# A helical minibinder against a bacterial nucleotidyltransferase

The target, a bacterial nucleotidyltransferase or possibly one domain of it: MTKLEALKKQYKKALLRFEEILAEEKNDIVRDSAIKRFEFTFDLSWKLIKAFLEEEKGIKCVSPKECFRQAYRQGIIGYDDFWLKMADWRNETVHTYGEKFADTFYEKLPAAIERFKLLKKKLLDNAGR

The starting design, an 88-residue minibinder: DEAAEFIDEALEEFDDLFDRAVRILAKRAAGGDGKDLREAFMALMDLFYRAFRAVLDLFDDDDDDDDDDDEEAFREAARRLAELLEAV

Structure prediction before any mutation:
Amino acid sequence: MTKLEALKKQYKKALLRFEEILAEEKNDIVRDSAIKRFEFTFDLSWKLIKAFLEEEKGIKCVSPKECFRQAYRQGIIGYDDFWLKMADWRNETVHTYGEKFADTFYEKLPAAIERFKLLKKKLLDNAGR
Amino acid sequence: DEAAEFIDEALEEFDDLFDRAVRILAKRAAGGDGKDLREAFMALMDLFYRAFRAVLDLFDDDDDDDDDDDEEAFREAARRLAELLEAV
């Protein structure tokens, strides 16, 4: 399998697992697990975009925000500051955070899933349209 | 591509270990170990995150022996995590 094929496969699975955990009844473990699933899915999303841009467009990007901006320019994602906000949130979750931050961020996860699903539809369901 | 297949397999092992860790710790949380269990869970999740990132970084760096070292480091971390989960 190629790098792009592996990233597509793993992104699809990571998003499925993220959806599954977010559908469970909330408790502290479910909440913290869901935040970690966001982190995994987010990291895969920009790596997938990076690999797609390199292989299909000949474009290089080396950071999440750079890759999201290039993805917008290339029509892969719509104009949407939320992708850049997710990058900021991802940087916050790699540090120790309290239960208040975790509860607040948990409420944002459905909106994150919506963006990850749009990306999946664009790159995986349409075979790189 | 051998690197892509290793990364795919490593992320499958990672997902399995993560799911097992969540299930074990959720069962123990039902046993009433609240705050202390969350701290242990978050420390374990940080270890999983570090292993996950090491594997993902293999996609970005295709030059030389650093990639081979990252593969071994990930496999060792996954083995240690599995052993820790079995002991709990």
């Amino acid at each position: 399998m190629t790098k792009l094929e592996a990233l597509k496969k793993q992104y699809k699975k990571a998003l499925l697992r993220f959806e599954e955990i977010l559908a469970e009844e909330k408790n502290d473990i479910v909440r913290d697990s869901a935040i970690k699933r966001f982190e995994f899915t987010f990291d895969l999303s920009w790596k997938l975009i990076k690999a797609f841009l390199e292989e299909e467009k000949g474009i290089k990007c080396v950071s999440p925000k750079e890759c999201f901006r290039q993805a917008y320019r290339q029509g892969i994602i719509g104009y949407d500051d939320f992708w850049l906000k997710m990058a900021d949130w991802r940087n916050e979750t790699v540090h120790t955070y309290g239960e208040k931050f975790a509860d607040t961020f948990y409420e944002k996860l459905p909106a994150a899933i919506e963006r990850f699903k749009l990306l999946k539809k664009k790159l995986l369901d349409n075979a790189g349209r | 591509d051998e690197a892509a297949e290793f990364i795919d397999e490593a992320l499958e092992e990672f997902d399995d270990l993560f799911d097992r860790a969540v299930r074990i710790l959720a069962k123990r949380a039902a046993g009433g170990d609240g705050k202390d269990l969350r701290e242990a869970f978050m420390a374990l999740m940080d270890l999983f995150y570090r292993a996950f990132r090491a594997v993902l970084d293999l996609f970005d760096d295709d030059d030389d022996d650093d990639d081979d070292d990252d593969e071994e480091a990930f496999r060792e971390a996954a083995r240690r995590l599995a052993e820790l989960l079995e002991a709990v």

The site is a largely helical face of the target, rich in positive charge. At one end lie the target's N-terminal residues, followed by K9, Q10, K13 and R17 along its first helix. The neighbouring helix presents I29, D32, S33, K36, R37, F40, D43, L44 and K47, mixing charged groups with nonpolar patches. The binder lays its first two helices across this face.

All the structures and effects described here are computed, from predicted complexes assessed at the interface, and none is measured. Each design is built on the best one so far, the incumbent, and compared with it.

## The binder's N-terminus and the middle of the site

The first design, D1S/F14L, is predicted to bind better than the start. At the binder's tip, S1 makes the same backbone-to-backbone hydrogen bond to target M1 that the aspartate made. In helix 1, F14 lay against target F40, whereas the smaller leucine has no steady partner. The contacts offer no obvious reason for a gain, and neither substitution is tested alone. Both go forward in the new incumbent.

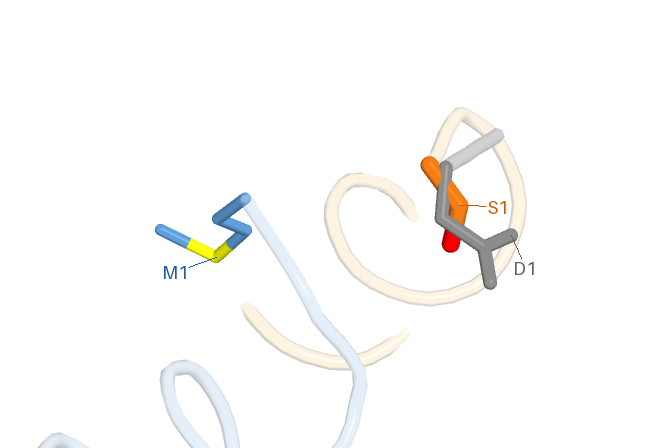
D1S beside target M1, with the old side chain in gray, the new one in orange and target residues in blue. In every panel, a dashed line is a polar contact in that particular model; some don't hold up in repeat predictions, and the text doesn't count them.

D19E/F59W leaves predicted affinity about where it was. The longer acid at binder position 19 reaches target R17 and forms a salt bridge with R37, both of which the aspartate only grazed. Near the end of helix 2, tryptophan keeps the phenylalanine's contacts with target K3 and L7 and adds A6 and L44, while binder D61 loses its salt bridge to K3. The extra contacts bring no net benefit, so the incumbent stays.

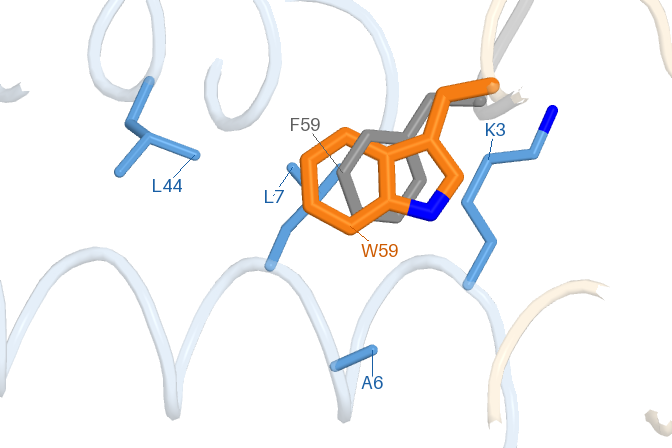
F59W with target K3, A6, L7 and L44.

Y49T comes out ahead in the prediction. The tyrosine, midway along helix 2, rested on target R90. Threonine gives that up and hydrogen-bonds to target K36, within the main binding face. A short polar side chain probably suits this spot because it offers the lysine a partner without needing room for a ring. Binder R38 loses a salt bridge to target D32, but the design is carried forward.

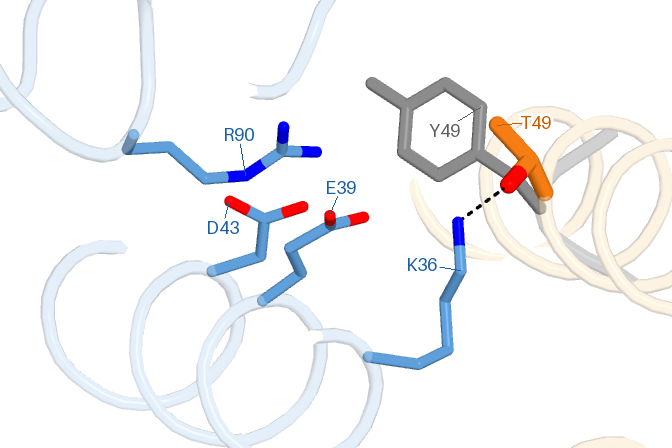
Y49T with target K36, E39, D43 and R90.

With A26T/F52P, the model sees no real change in binding. Binder residue 26 only brushes target I29, whether alanine or threonine. F52 covered target F40, D43 and L44, and proline retains just F40, while binder L11 picks up contact with that same ring. One would expect a cost from proline inside a helix, and the contacts do not clearly explain its absence. Neither substitution is kept.

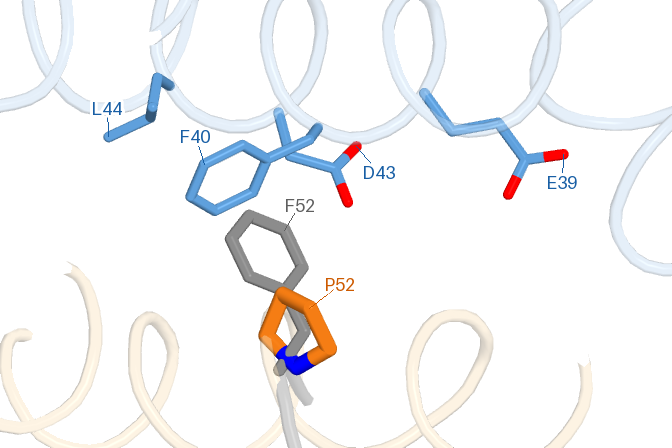
F52P with target E39, F40, D43 and L44.

## Helix 1 along the target's basic face

D8W/F18S is far less likely to bind, by the model. In the incumbent, binder D8 touches target M1, pairs with K9 and hydrogen-bonds to Q10, while F18 lies across target S33, K36, R37 and F40. Tryptophan removes the charge from the first position, and serine removes most of the nonpolar surface from the second. The complex is no longer predicted with confidence, so I cannot describe the new contacts or divide the blame.

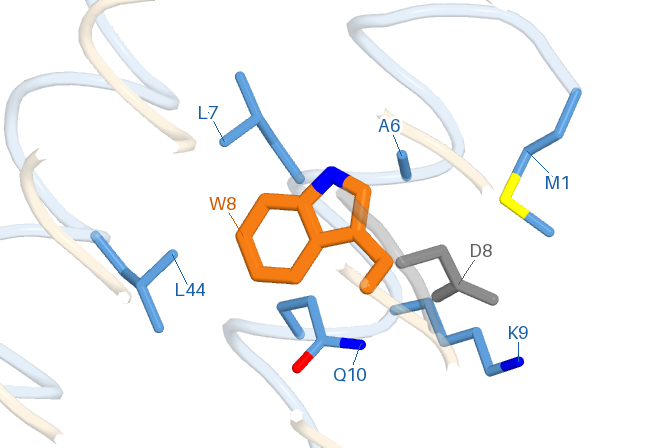
D8W with target M1, A6, L7, K9, Q10 and L44.

Predicted affinity is much lower for D8E/D16E/L56R. Binder E8 still pairs with target K9 but loses the hydrogen bonds to Q10, and binder S1 and A4 let go of the target's N-terminus. E16 loses the aspartate's salt bridge to target K13. On helix 2, arginine hardly reaches target D43, against which the leucine sat. Both acidic swaps preserve charge, so their lost contacts suggest that length matters too, although L56R may share the cost.

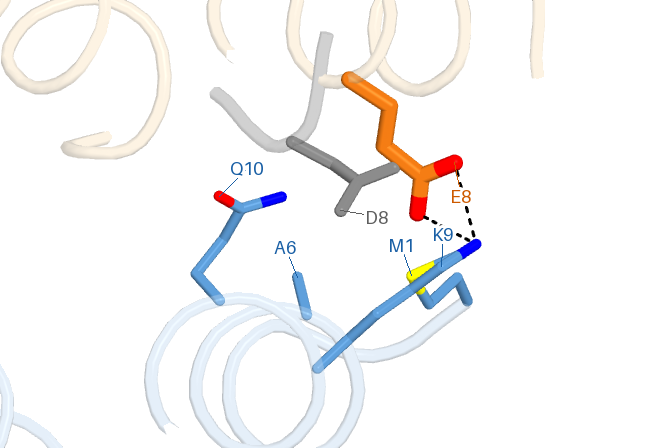
D8E with target M1, A6, K9 and Q10.

V22T is predicted to bind about as well as the incumbent. Threonine has nearly the shape of valine, so this helix 1 residue stays against target S33 and adds a hydrogen bond to it. That bond may simply repay the cost of taking a hydroxyl out of water. The incumbent keeps its valine.

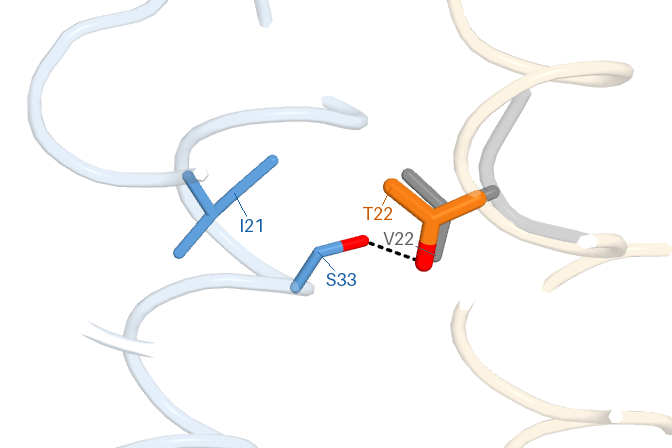
V22T with target I21 and S33.

## The central helices and their flanks

M45V is expected to be a weaker binder. Both side chains, in the middle of helix 2, touch target K36, and binder R38 even regains its bridge to target D32, so the contacts alone do not account for the drop. Plausibly, the long, flexible methionine fits along the lysine's aliphatic stem better than a branched residue does. Valine is also a poorer helix former.

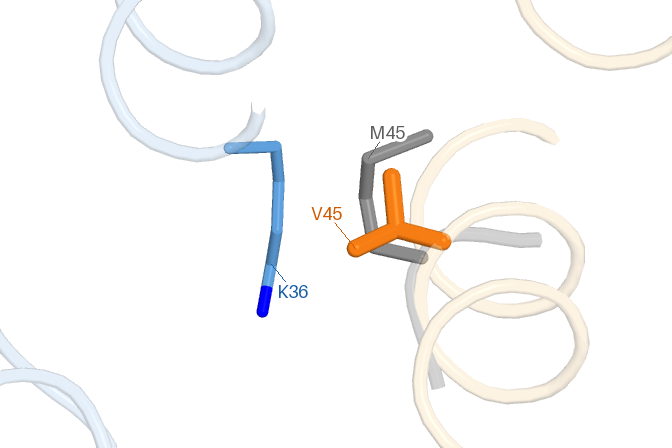
M45V beside target K36.

E5W/F52I/F59Q comes out behind in the prediction. Tryptophan at binder position 5 settles on target M1, which the glutamate scarcely touched. I52 holds target F40 but loses D43 and L44. Q59 keeps the backbone hydrogen bond to target K3 and the contact with L7, and trades packing on K3 for K47. Since proline at 52 lost the same partners with no net penalty, that loss is an incomplete explanation. A polar amide beside L7 may contribute.

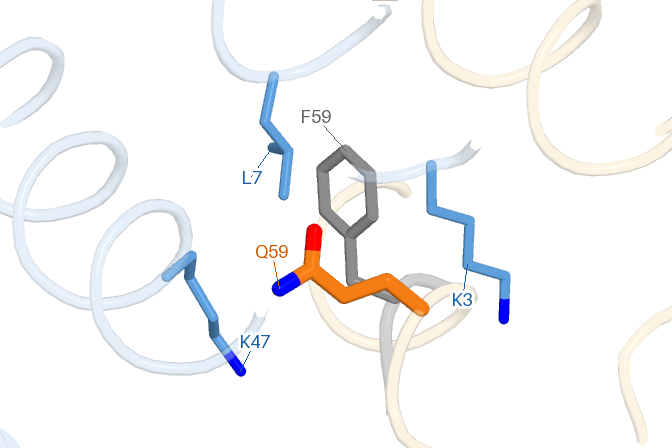
F59Q with target K3, L7 and K47.

D8R/F18Y/L25Y is predicted to bind worse. Binder Y18 keeps all the phenylalanine's partners and adds a hydrogen bond to the backbone of target S33, and Y25 gains contact with target I29. R8, however, loses the aspartate's network with target M1, K9 and Q10, and binder E12 also parts from Q10. Reversing the charge beside a lysine is the likeliest culprit, though it is not isolated here.

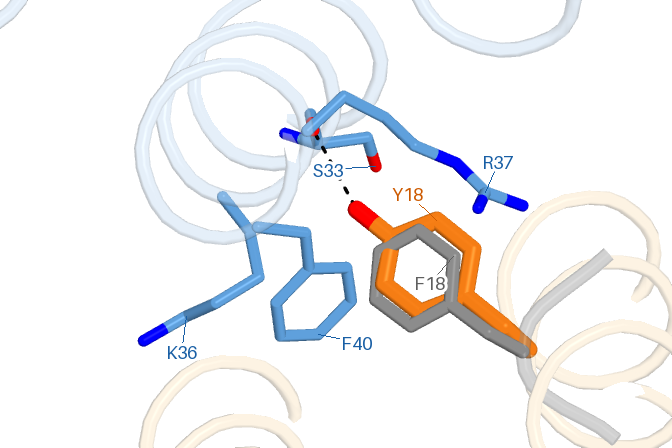
F18Y with target S33, K36, R37 and F40.

S1Q/E12K also lowers predicted affinity. Binder Q1 loses the backbone hydrogen bond to target M1, and A4 slips off that residue too. E12 had salt bridges to target K9 and K13 and a hydrogen bond to Q10, whereas lysine merely skims K13. Either the loosened tip or the charge reversal could be responsible.

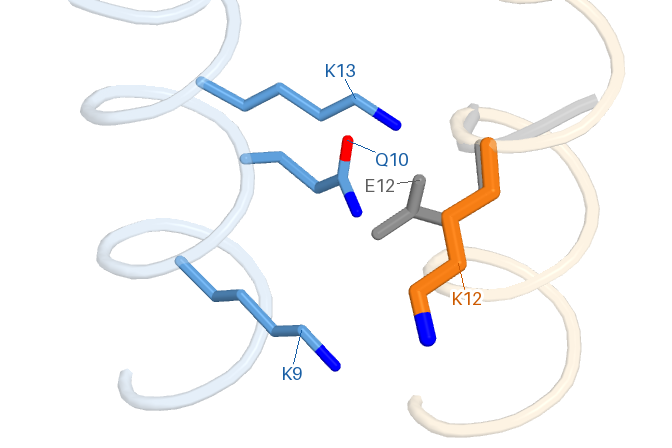
E12K with target K9, Q10 and K13.

F18E/D61Y is less likely to bind, by the model. Binder E18 forms a salt bridge with target R37 and still touches F40, but leaves S33 and K36. In the loop after helix 2, Y61 finds nothing to replace the aspartate's bridge to target K3. Binder D15 also loses its bridge to R37, and T49 its bond to K36. The new acid may just be competing for an arginine that already had a partner. The incumbent remains D1S/F14L/Y49T.

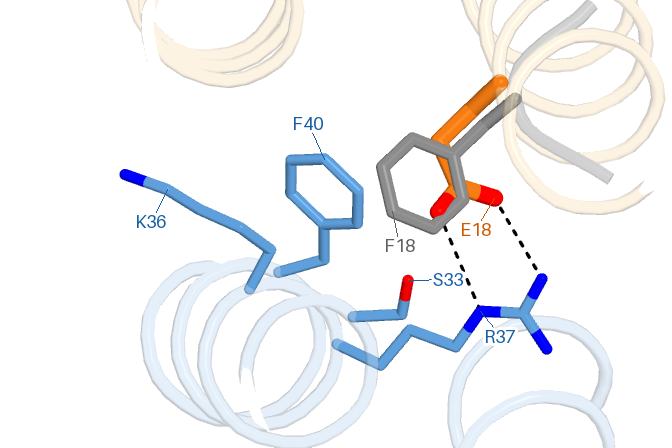
F18E with target S33, K36, R37 and F40.

## The helix ends and the target's nonpolar patches

A29F/F59I is predicted to bind far better. At the end of helix 1, alanine barely reached target I29, while phenylalanine spreads over N27, D28 and I29. At the opposite end of the site, binder I59 keeps the backbone bond to target K3 and the contact with L7, and now leans on K47. Binder L11 also comes to rest on target F40 and L44. The added surface at 29 is an attractive explanation, but the substitutions are not separated, and both enter the new incumbent.

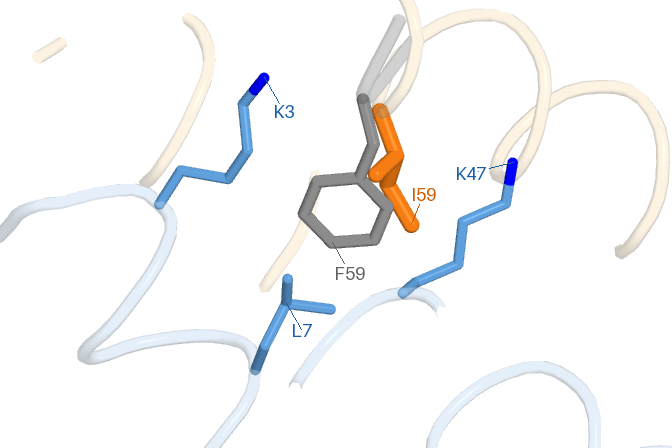
F59I with target K3, L7 and K47.

F29K/M45L/F52Y falls far behind in the prediction. Binder K29 forms a salt bridge with target D28 and still touches I29, but loses N27. L45 keeps target K36 and loses D32. Y52 hydrogen-bonds to the backbone of target F40 but leaves D43, and binder L11 comes away from F40 and L44. The new polar bonds apparently cannot compensate for the lost packing, though no one substitution can be blamed.

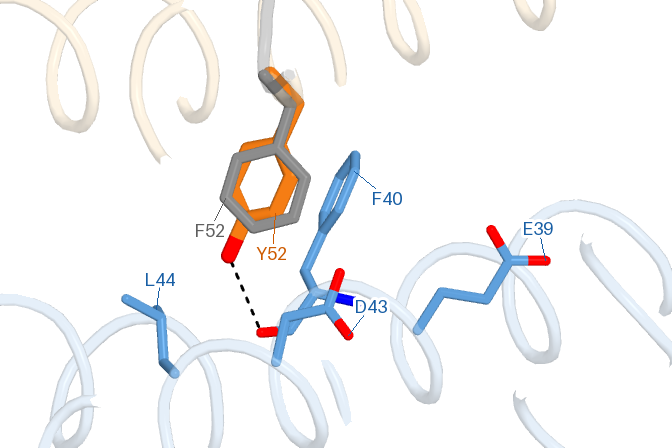
F52Y with target E39, F40, D43 and L44.

## The acidic stripe on helix 1

D19T makes little difference to predicted affinity. The aspartate paired with target R17 but also sat near the like-charged target E20. Threonine gives up both the attraction and the repulsion, and hydrogen-bonds to target R37. Together with the earlier glutamate, this suggests a tolerant position. It is not adopted.

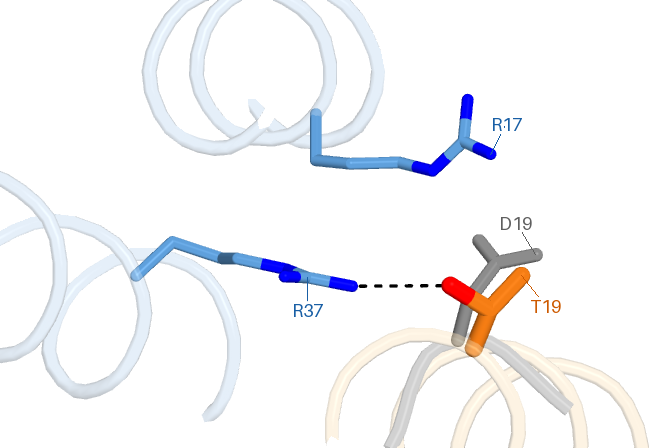
D19T with target R17 and R37.

E12R likewise comes out level in the prediction. Binder residue 12 loses its hydrogen bond to target Q10 and its salt bridge to K13, and now places a positive charge near K9. That looks unfavourable, but exposed salt bridges often contribute little. The result cautions against blaming S1Q/E12K on charge reversal alone. E12 stays.

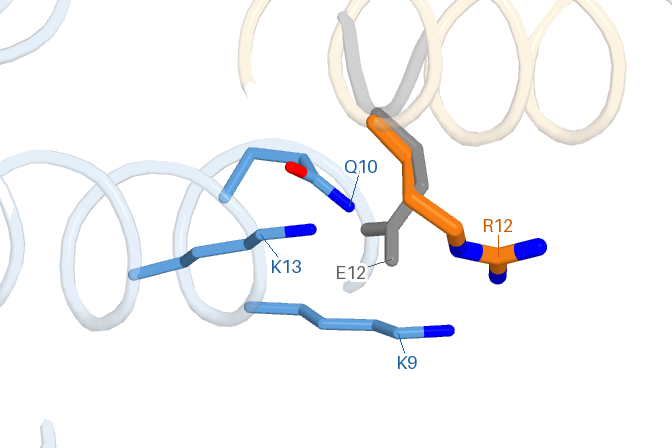
E12R with target K9, Q10 and K13.

D8T/D15N is expected to be a much weaker binder. T8 retains only target M1, losing K9 and Q10. Binder D15 had bridged target R17 and R37 and lain against K13 and F40, and the neutral asparagine keeps only a hydrogen bond to R37. Binder L11 again leaves target F40 and L44. Unlike the acids at 12 and 19, one or both of these aspartates seem important for seating the helix.

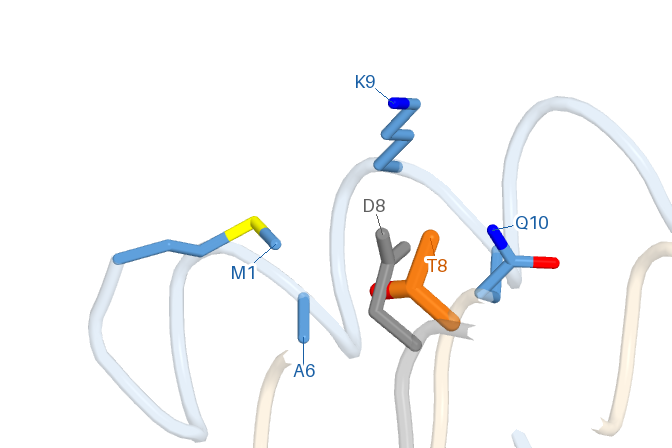
D8T with target M1, A6, K9 and Q10.

## The contact face of helix 2

Predicted affinity is lower with E12Y/F41Y. Binder Y12 rests on target K13 in place of the glutamate's polar bonds. On helix 2, F41 covered target I29, D32 and S33, while tyrosine keeps only D32, and binder L11 loses target F40 and L44. Because position 12 tolerated arginine, I suspect the added hydroxyl at 41, though the pair does not prove it.

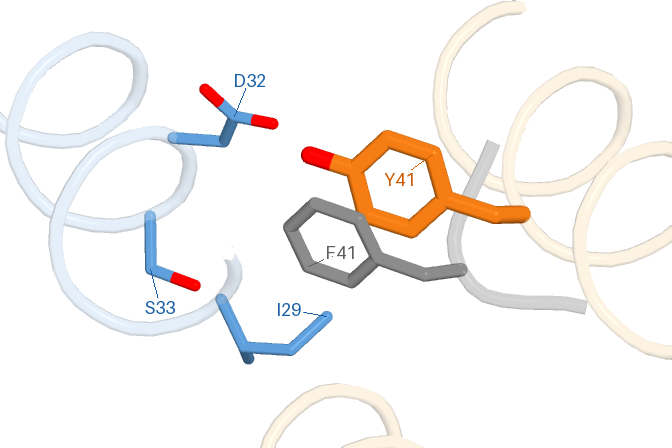
F41Y with target I29, D32 and S33.

V22T/D60E/D67R is predicted to bind better. Binder T22 again hydrogen-bonds to target S33. At the end of helix 2, E60 keeps the salt bridge to target K47 and extends to K50, both pairing with it and lying against it. Position 67, in helix 3, has no steady target contact before or after, and binder R38 gains a bridge to target E99. V22T alone was neutral in an earlier incumbent, so the glutamate's reach is a plausible cause, although an indirect effect of R67 remains possible. All three are kept.

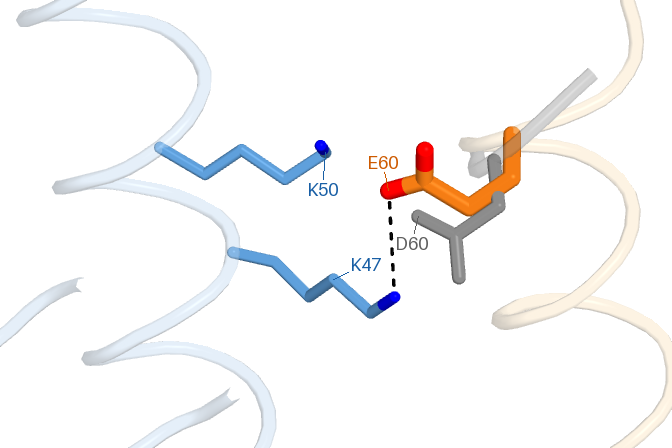
D60E with target K47 and K50.

## What this target wants

That last design is the best overall. It carries D1S/F14L/V22T/A29F/Y49T/F59I/D60E/D67R, has a confidently modelled interface and is predicted to bind far better than the start.

Its sequence: SEAAEFIDEALEELDDLFDRATRILAKRFAGGDGKDLREAFMALMDLFTRAFRAVLDLIEDDDDDDRDDDEEAFREAARRLAELLEAV

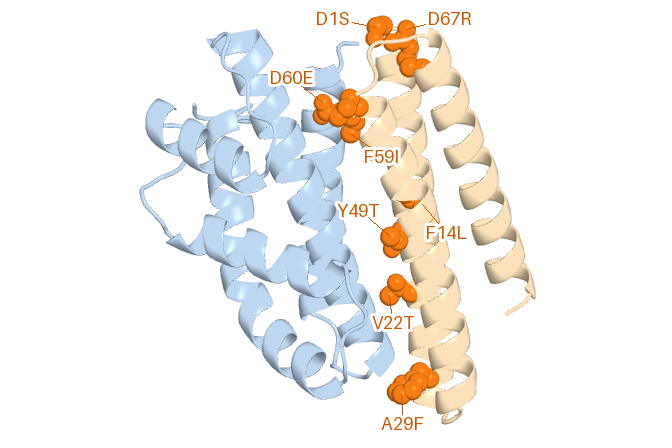
The whole final complex, with the target in pale blue, the binder in pale orange and side chains that differ from the start as orange spheres.

The predictions favor a binder that combines well-placed acids with nonpolar packing. On helix 1, that means aspartate at 8 for target K9 and Q10, and at 15 for target R17 and R37. Every design replacing D8 is predicted to bind worse, though each has other substitutions too. At the end of helix 2, the best design uses glutamate at 60 to span target K47 and K50.

For packing, the favored set is binder L11 and F52 over target F40 and L44, F18 against S33 and K36, F29 and F41 around I29, L56 against D43 and K47, and I59 on L7. The clearest single-position evidence supports methionine over valine at 45 and threonine over tyrosine at 49, both facing target K36. Binder positions 12, 19 and 22 allow more latitude, and even 52 accepts proline in one pairing.

The predictions discourage removing the aspartates at 8 and 15, shortening M45, and adding hydroxyls or charges to the ring positions at 18, 29, 41 and 52, with the caveat that most of these changes are seen only in combination. On this surface, a new hydrogen bond or salt bridge is not enough to raise predicted affinity, particularly when existing packing is lost along the way.